# Shaping a minibinder for a DUF6924 protein

The target is a DUF6924 domain-containing protein from Streptomyces chattanoogensis.

Target sequence: MDQRLPRTPCPLLIRTDFTDPAAWAALRKVLRTPDPQDGFVAEVELLDDPAYENATPERIVQLAPYGEPEDHTYLFVADRTTLSAPGHPVLVLDLYEETRGDSVRAVATELHGVEANLSIGNLDFHDYGSAADDDGVFRGF

Starting binder: MKITLLEEYEKKLRNGRISRKFLFRLDNGKEVLISELEDRYKFYQYKNGIAIGNKHKLYDELSLEIIEEFVER

Folding the sequences together gives this model.
């Protein structure tokens, strides 16, 4: 596949597993449901295109826009793990030049906070990596 | 409601852009972090150093009236 990822106002959340439509629908419901305590949702653009089926994180990094100030320095991937594991652990993929390709998993209910704090530079990938559980999944501070 | 400015600072983002931050405290003890980028403002509840949420509202200005509007929603 040679299709570059689109530039979008919000960071992408890219679907790479298409084997379970019900799980994808469930993830979308979580992502669009305002947080019961603060009312917020993650500001992401969903990319639901079979052209990216089974794309690896390494391939996604290659396809991501790069080099312009407005380019996002992170994006999100909903892969097989995301759609099949409890909590829908989304892959958060680092696009910053010096750490490009690093990642952390975050449960879908925490994605709004991850997106917000990364977007304004309040927290960084190592803050989430350090706070992840022993299984490498960030489930909240 | 009394709204107190605790801190105003700049943050150099990873892409080199400069963001201005304003941290306010409300009478009820809650804090609001306001992040400015290119004259557009996003408002967050702020707790223990963490920005927690965004009501999907982007403001073109910063004022005490807008802060009050944000916290009352």
């Amino acid at each position: 596949m040679d299709q570059r990822l689109p530039r979008t106002p919000c960071p992408l959340l890219i679907r790479t597993d298409f084997t379970d439509p019900a799980a994808w629908a469930a993830l979308r419901k979580v992502l669009r449901t305002p947080d019961p305590q603060d009312g917020f949702v993650a500001e992401v653009e969903l990319l639901d295109d079979p052209a990216y089926e089974n794309a690896t994180p390494e391939r996604i990094v290659q396809l991501a826009p790069y080099g312009e100030p407005e380019d996002h320095t992170y994006l999100f991937v909903a892969d097989r793990t995301t759609l099949s594991a409890p909590g829908h652990p989304v892959l958060v993929l680092d696009l910053y030049e010096e750490t490009r390709g690093d990642s952390v998993r975050a449960v879908a209910t925490e994605l709004h906070g991850v997106e917000a704090n990364l977007s304004i530079g309040n927290l960084d990938f190592h803050d989430y990596g350090s706070a992840a559980d022993d299984d490498g999944v960030f489930r909240g501070f | 409601m009394k709204i107190t400015l605790l801190e105003e600072y700049e943050k150099k983002l990873r892409n080199g852009r400069i963001s201005r931050k304003f941290l306010f405290r409300l009478d009820n003890g809650k804090e609001v972090l306001i992040s400015e980028l290119e004259d557009r403002y996003k408002f967050y509840q702020y707790k223990n150093g963490i920005a927690i949420g965004n009501k999907h509202k982007l403001y073109d200005e910063l004022s005490l009236e807008i802060i009050e509007e944000f916290v009352e929603r």

The complexes described here are computer models, and every binding outcome is a prediction rather than a measurement.

## 1. Positions 45, 52 and 54

Problem: How does the binder fare with leucine in place of both Gln45 and Ile52, and tyrosine in place of Asn54?

Solution: It comes out behind in the prediction. The leucines pack against target Phe40, and Tyr54 hydrogen-bonds to target Glu115. However, binder Lys21 and Ser35 lose hold of target Ile120, which may offset the gains. The start remains the running best.

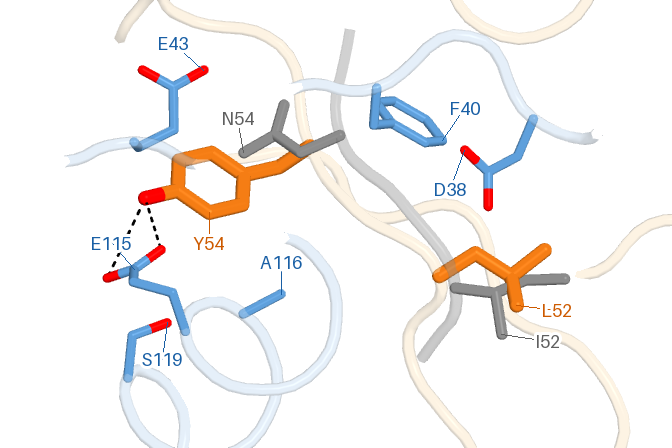
Binder Tyr54 and Leu52 with target Phe40 and Glu115 (old side chains gray, new orange, target blue). Here and below, any dashes link polar atoms that lie close in one sampled model; the text counts only contacts that most of the models share.

## 2. Position 11

Problem: What about histidine in place of Lys11?

Solution: Predicted affinity falls. Histidine keeps lysine's packing and hydrogen bond at target Gly121, but binder Lys21 and Ser35 stop packing on target Ile120. A long, positively charged side chain may better suit this acidic target.

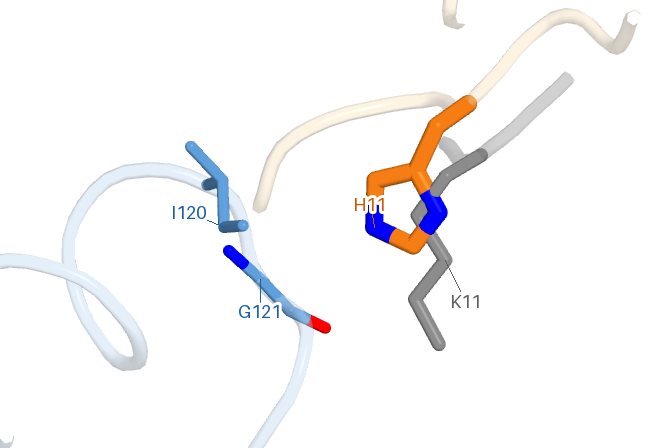
Binder His11 with target Ile120 and Gly121.

## 3. Positions 11, 41 and 45

Problem: What if histidine in place of Lys11 comes with lysine in place of Tyr41 and leucine in place of Gln45?

Solution: The variant underperforms badly in silico, with no reliable binding arrangement. Of the replaced residues, only Lys11 held the target steadily, so contacts cannot explain the larger drop.

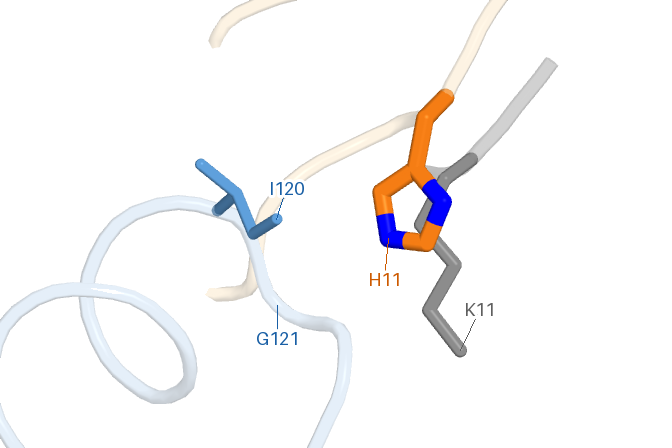
Histidine in place of binder Lys11, with target Ile120 and Gly121.

## 4. Positions 35, 46 and 54

Problem: Does leucine in place of both Ser35 and Tyr46 help, with methionine in place of Asn54?

Solution: The set is expected to reduce affinity sharply, and its placement is uncertain. Ser35 lay against target Ile120, and Asn54 made a hydrogen bond to target Glu43 that methionine cannot replace. No single mutation can be blamed.

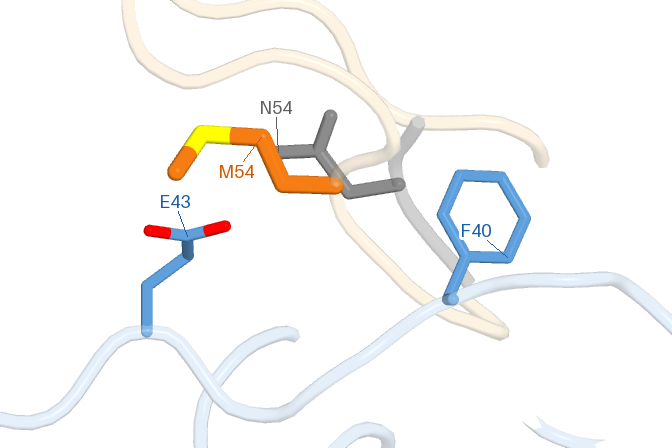
Methionine in place of binder Asn54, with target Phe40 and Glu43.

## 5. Positions 14, 17 and 50

Problem: What follows from valine in place of Arg14, tryptophan in place of Arg17 and threonine in place of Ile50?

Solution: Predicted affinity plunges, and no trustworthy complex emerges. Arg14 formed salt bridges with target Asp94 and Asp124, Arg17 rested on target Pro69, and Ile50 covered target Leu123 and Phe141. Losing charge and hydrophobic cover together may be too much.

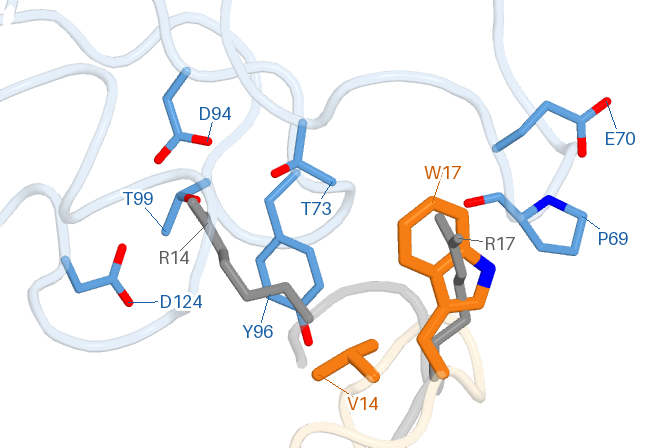
Binder Val14 and Trp17, overlaid on the earlier pose, with target Pro69, Asp94 and Asp124.

## 6. Positions 50, 55 and 70

Problem: What is the effect of tyrosine in place of Ile50, leucine in place of Lys55 and isoleucine in place of Phe70?

Solution: They are predicted to diminish binding. Tyr50 still meets target Leu123 and Phe141, Leu55 still meets target Phe40, and position 70 makes no lasting contact. Binder Lys42 loses its salt bridge to target Glu43, but other contacts appear, leaving the cause unclear.

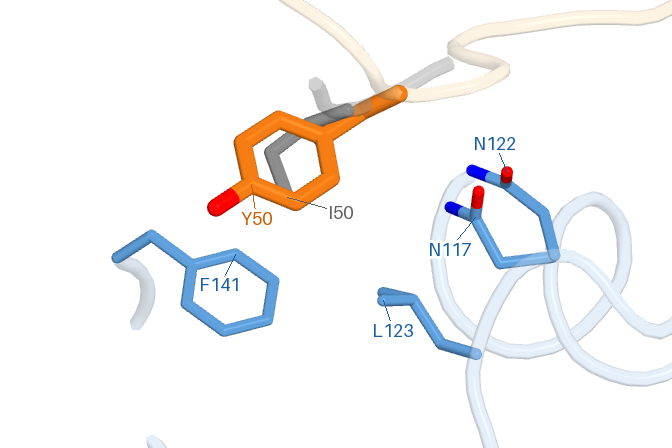
Binder Tyr50 with target Leu123 and Phe141.

## 7. Position 14

Problem: How does tryptophan in place of Arg14 do alone?

Solution: It comes out far behind in the prediction, without a dependable fit. Arginine reached from a binder loop past target Thr73 and Tyr96 to the aspartates. A rigid, uncharged ring probably suits that site poorly.

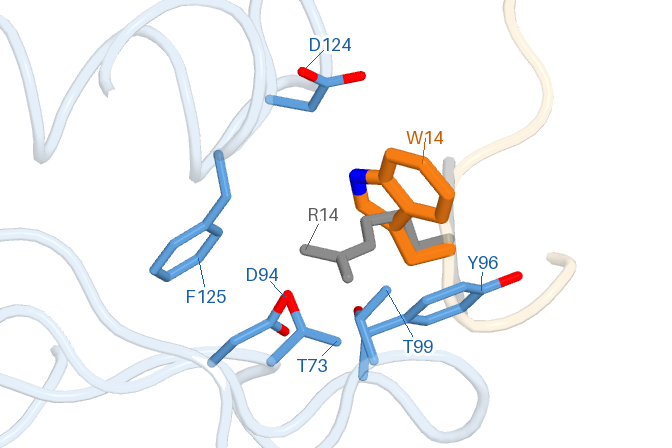
Tryptophan in place of binder Arg14, with target Asp94, Tyr96 and Asp124.

## 8. Positions 44, 46 and 52

Problem: What comes of phenylalanine in place of Tyr44, methionine in place of Tyr46 and leucine in place of Ile52?

Solution: Predicted affinity rises, and this variant becomes the running best. Phe44 keeps the ring against target Ala116 and Ile120, while Met46, like tyrosine, only grazes target Asn122. Where isoleucine brushed target Asp38 and Phe40, Leu52 packs on them and adds a backbone hydrogen bond to target His112. That closer fit may contribute, although trial 1 also contained it.

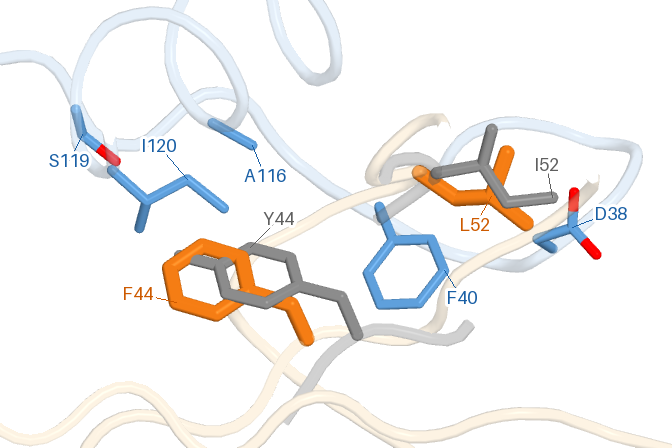
Binder Phe44 and Leu52 with target Phe40, Ala116 and Ile120.

## 9. Positions 11, 19 and 21

Problem: Where do tyrosine in place of Lys11, alanine in place of Ser19 and methionine in place of Lys21 lead?

Solution: Predicted affinity falls steeply, with no credible docking. Ser19 had no steady partner, but the lysines hydrogen-bonded to the target backbone at Gly121 and Ile120. Together with trial 2, this suggests that position 11 prefers lysine to a ring.

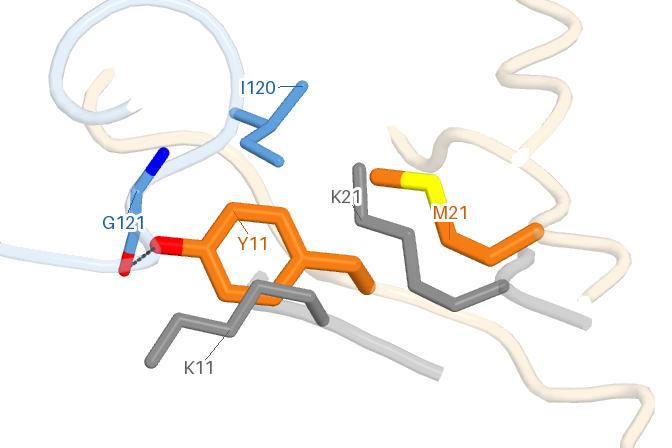
Binder Tyr11 and Met21 with target Ile120 and Gly121.

## 10. Positions 21, 35 and 52

Problem: What happens with phenylalanine in place of Lys21, tyrosine in place of Ser35 and glutamine in place of Leu52?

Solution: They are expected to reduce affinity greatly. Both rings pack on target Ile120, but position 21 loses its hydrogen bond. Polar Gln52 only skims target Asp38 and Phe40, a likely cost beside an aromatic ring.

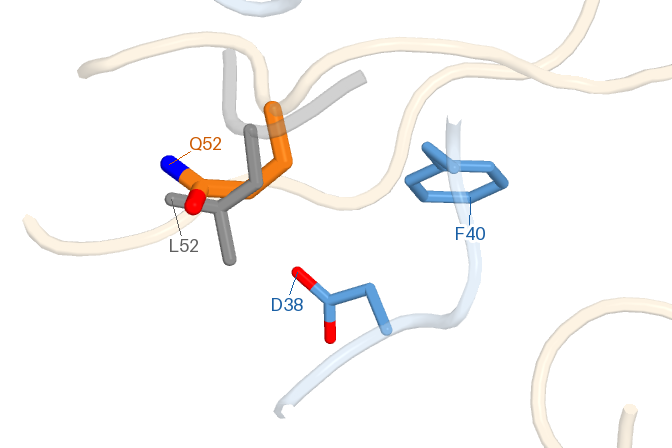
Binder Gln52 with target Asp38 and Phe40.

## 11. Positions 45, 54, 58 and 66

Problem: How do leucine in place of Gln45, tyrosine in place of Asn54, proline in place of Leu58 and lysine in place of Ile66 perform?

Solution: They outperform the running best in silico and are all kept. Leu45 gives target Phe40 a nonpolar neighbor. Asn54 touched only target Glu43, whereas Tyr54 also spans target Glu115 and Ala116, hydrogen-bonding to Glu115. Positions 58 and 66 make no steady contact. Leu45 and Tyr54 also appeared in trial 1, so their value may depend on the surrounding sequence.

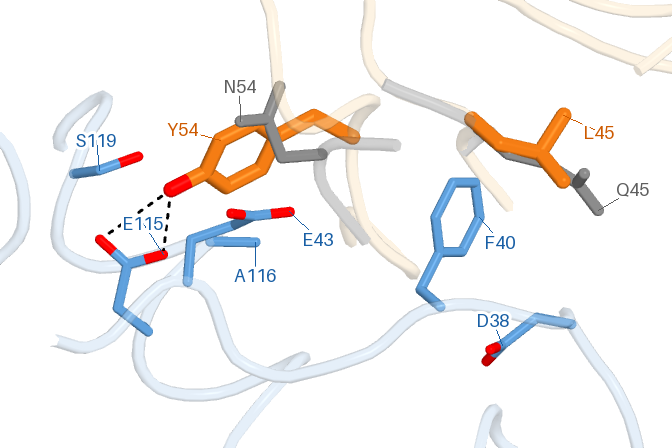
Binder Tyr54 and Leu45 with target Phe40, Glu43 and Glu115.

## 12. Positions 14, 17, 44 and 51

Problem: What results from lysine in place of Arg14, histidine in place of Arg17, leucine in place of Phe44 and arginine in place of Ala51?

Solution: The variant trails far behind in the prediction, its position unresolved. Arg17 held target Pro69, Phe44 covered target Ile120, and Ala51 bonded through its backbone to target Asn117. Arginine might crowd that close approach, but the mutations cannot be separated.

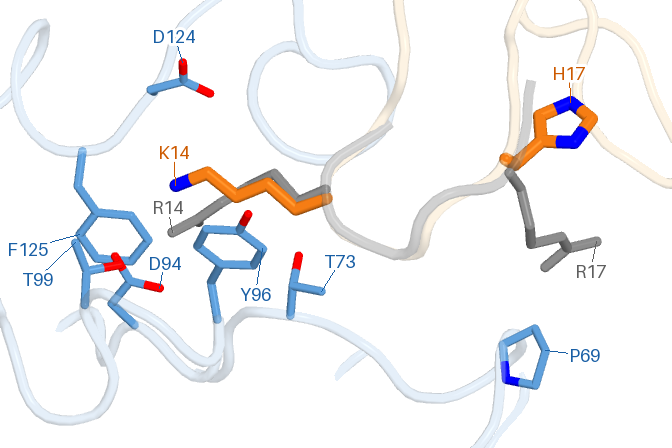
Binder Lys14 and His17 with target Pro69, Asp94 and Tyr96.

## 13. Positions 51, 56 and 70

Problem: What does leucine do in place of each of Ala51, His56 and Phe70?

Solution: It is predicted to diminish binding severely. Leu51 adds packing around target Ala116 and Ile120, and Leu70 still touches target Phe40, but Leu56 loses histidine's hydrogen bonds to target Glu43. More contact need not mean a better fit.

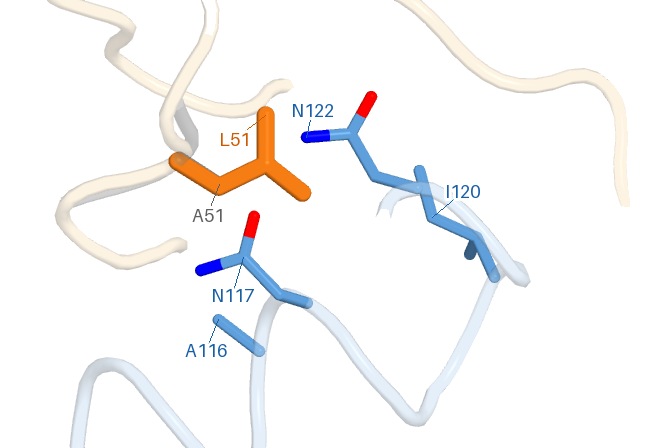
Binder Leu51 with target Ala116, Asn117 and Ile120.

## 14. Positions 13, 15 and 51

Problem: How about arginine in place of Leu13, histidine in place of Asn15 and serine in place of Ala51?

Solution: Predicted affinity drops a long way. Ser51 keeps the backbone bond to target Asn117. Arg13, however, trades packing on target Ile120 for a hydrogen bond to target Ser119, and His15 loses the bond to target Pro69. Uncovering hydrophobic Ile120 is a plausible cost.

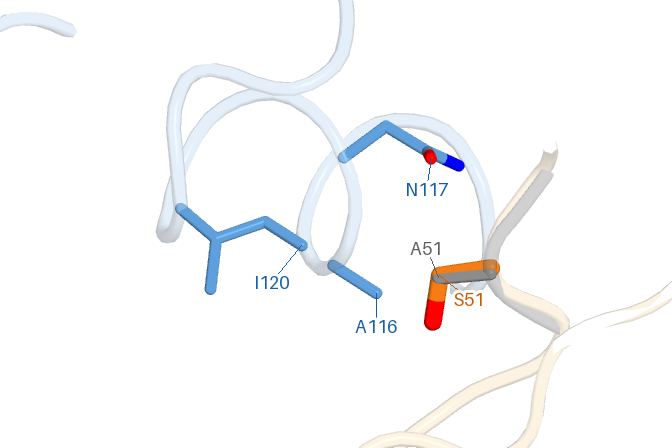
Binder Ser51 with target Ala116, Asn117 and Ile120.

## 15. Positions 13, 21, 35 and 52

Problem: What if the binder has glutamate in place of Leu13, methionine in place of Lys21, arginine in place of Ser35 and phenylalanine in place of Leu52?

Solution: It underperforms heavily in silico. Glu13 abandons target Ile120, which positions 21 and 35 still only brush. Phe52 keeps the backbone bond to target His112 but no longer packs on target Asp38 or Phe40, suggesting that shape matters alongside hydrophobicity.

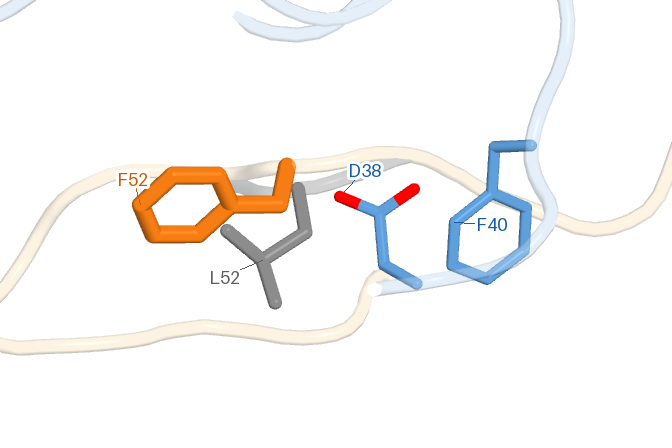
Binder Phe52 with target Asp38 and Phe40.

## 16. Position 21

Problem: What does methionine in place of Lys21 do by itself?

Solution: It is predicted to boost binding and joins the running best. Lysine had come to barely reach target Ile120, and methionine makes no steady contact, so direct packing does not explain the gain. Elsewhere, binder Arg14 shifts its hydrogen bonding from target Thr99 to Thr73. This mutation was probably not the problem in trials 9 and 15.

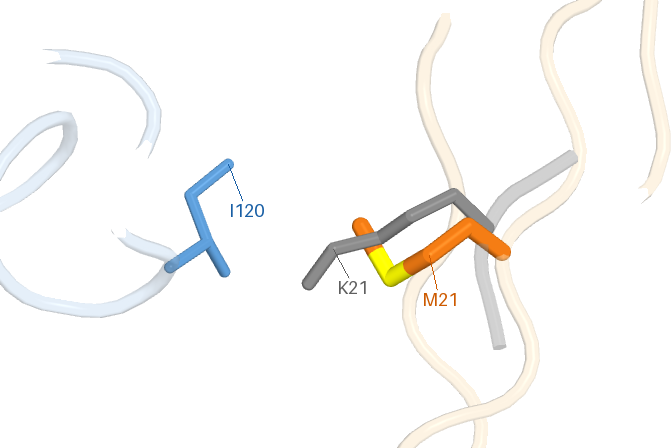
Binder Met21 with target Ile120.

## 17. Positions 14, 22 and 30

Problem: What comes of lysine in place of Arg14, tryptophan in place of Phe22 and serine in place of Lys30?

Solution: The trio is expected to enhance affinity and is carried forward. Lys14 still packs on target Thr73 and Tyr96 but lacks arginine's salt bridges, so those appear dispensable. Positions 22 and 30 have no steady target partner, and the contacts offer no clear reason for the gain.

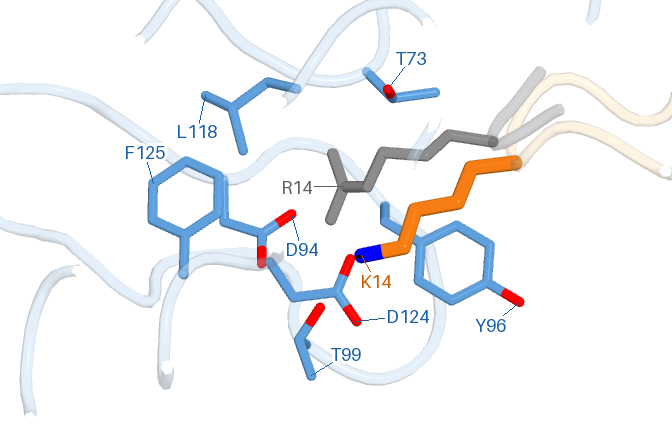
Binder Lys14 with target Thr73, Asp94, Tyr96 and Asp124.

## 18. Positions 46, 52 and 73

Problem: How do serine in place of Met46, glutamine in place of Leu52 and methionine in place of Arg73 fare?

Solution: Predicted affinity falls sharply. Ser46 loses a faint touch on target Asn122, Gln52 stops packing on target Asp38, and Met73 gives up arginine's hold on target Asp38 and Phe40. Binder Lys11 also loses its hydrogen bonds. The thinner cover around that target loop may be responsible.

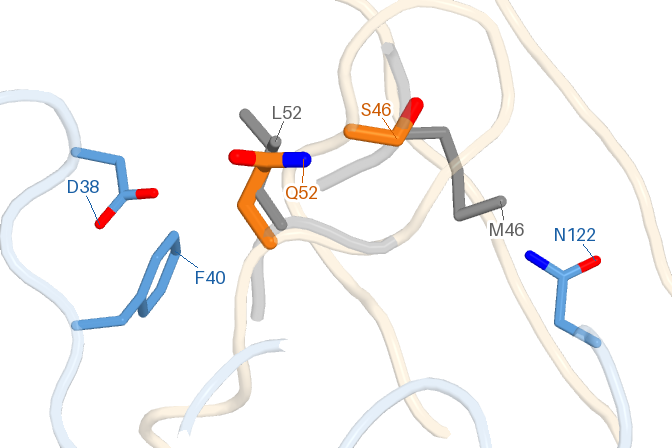
Binder Gln52 and Ser46 with target Asp38, Phe40 and Asn122.

## What the target wants

The best design is the variant from trial 17, combining the mutations of trials 8, 11, 16 and 17. It comes out far ahead of the start in the prediction, with a confidently modeled interface.

Final binder: MKITLLEEYEKKLKNGRISRMWLFRLDNGSEVLISELEDRYKFFLMKNGIALGYKHKPYDELSLEKIEEFVER

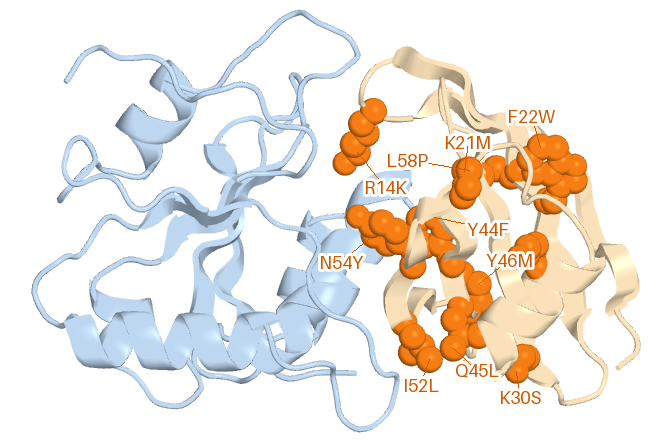
The final complex, target pale blue and binder pale orange, with side chains changed from the start as orange spheres.

The predictions favor nonpolar cover for target Ile120, from binder Leu13, Phe44 and, in the final model, Met21. They also favor enclosing target Phe40 with binder Leu45, Leu52 and Phe70, helped by Lys55 and Arg73. Binder Ile50 covers target Phe141, and Tyr54 offers a ring and a hydrogen bond to target Glu115.

Binder Gly49, Ala51 and Leu52 make backbone hydrogen bonds to target Asn122, Asn117 and His112. Long, positively charged side chains are favored at binder positions 11, 14 and 17, beside target Gly121, Tyr96 and Pro69 respectively, with binder Asn15 also bonding to Pro69.

The clearest things to avoid are histidine at binder position 11 and tryptophan at 14, each tested alone. Charge at 13, anything larger than alanine at 51, and glutamine or phenylalanine at 52 also look unfavorable in the predictions, though they appeared only alongside other mutations.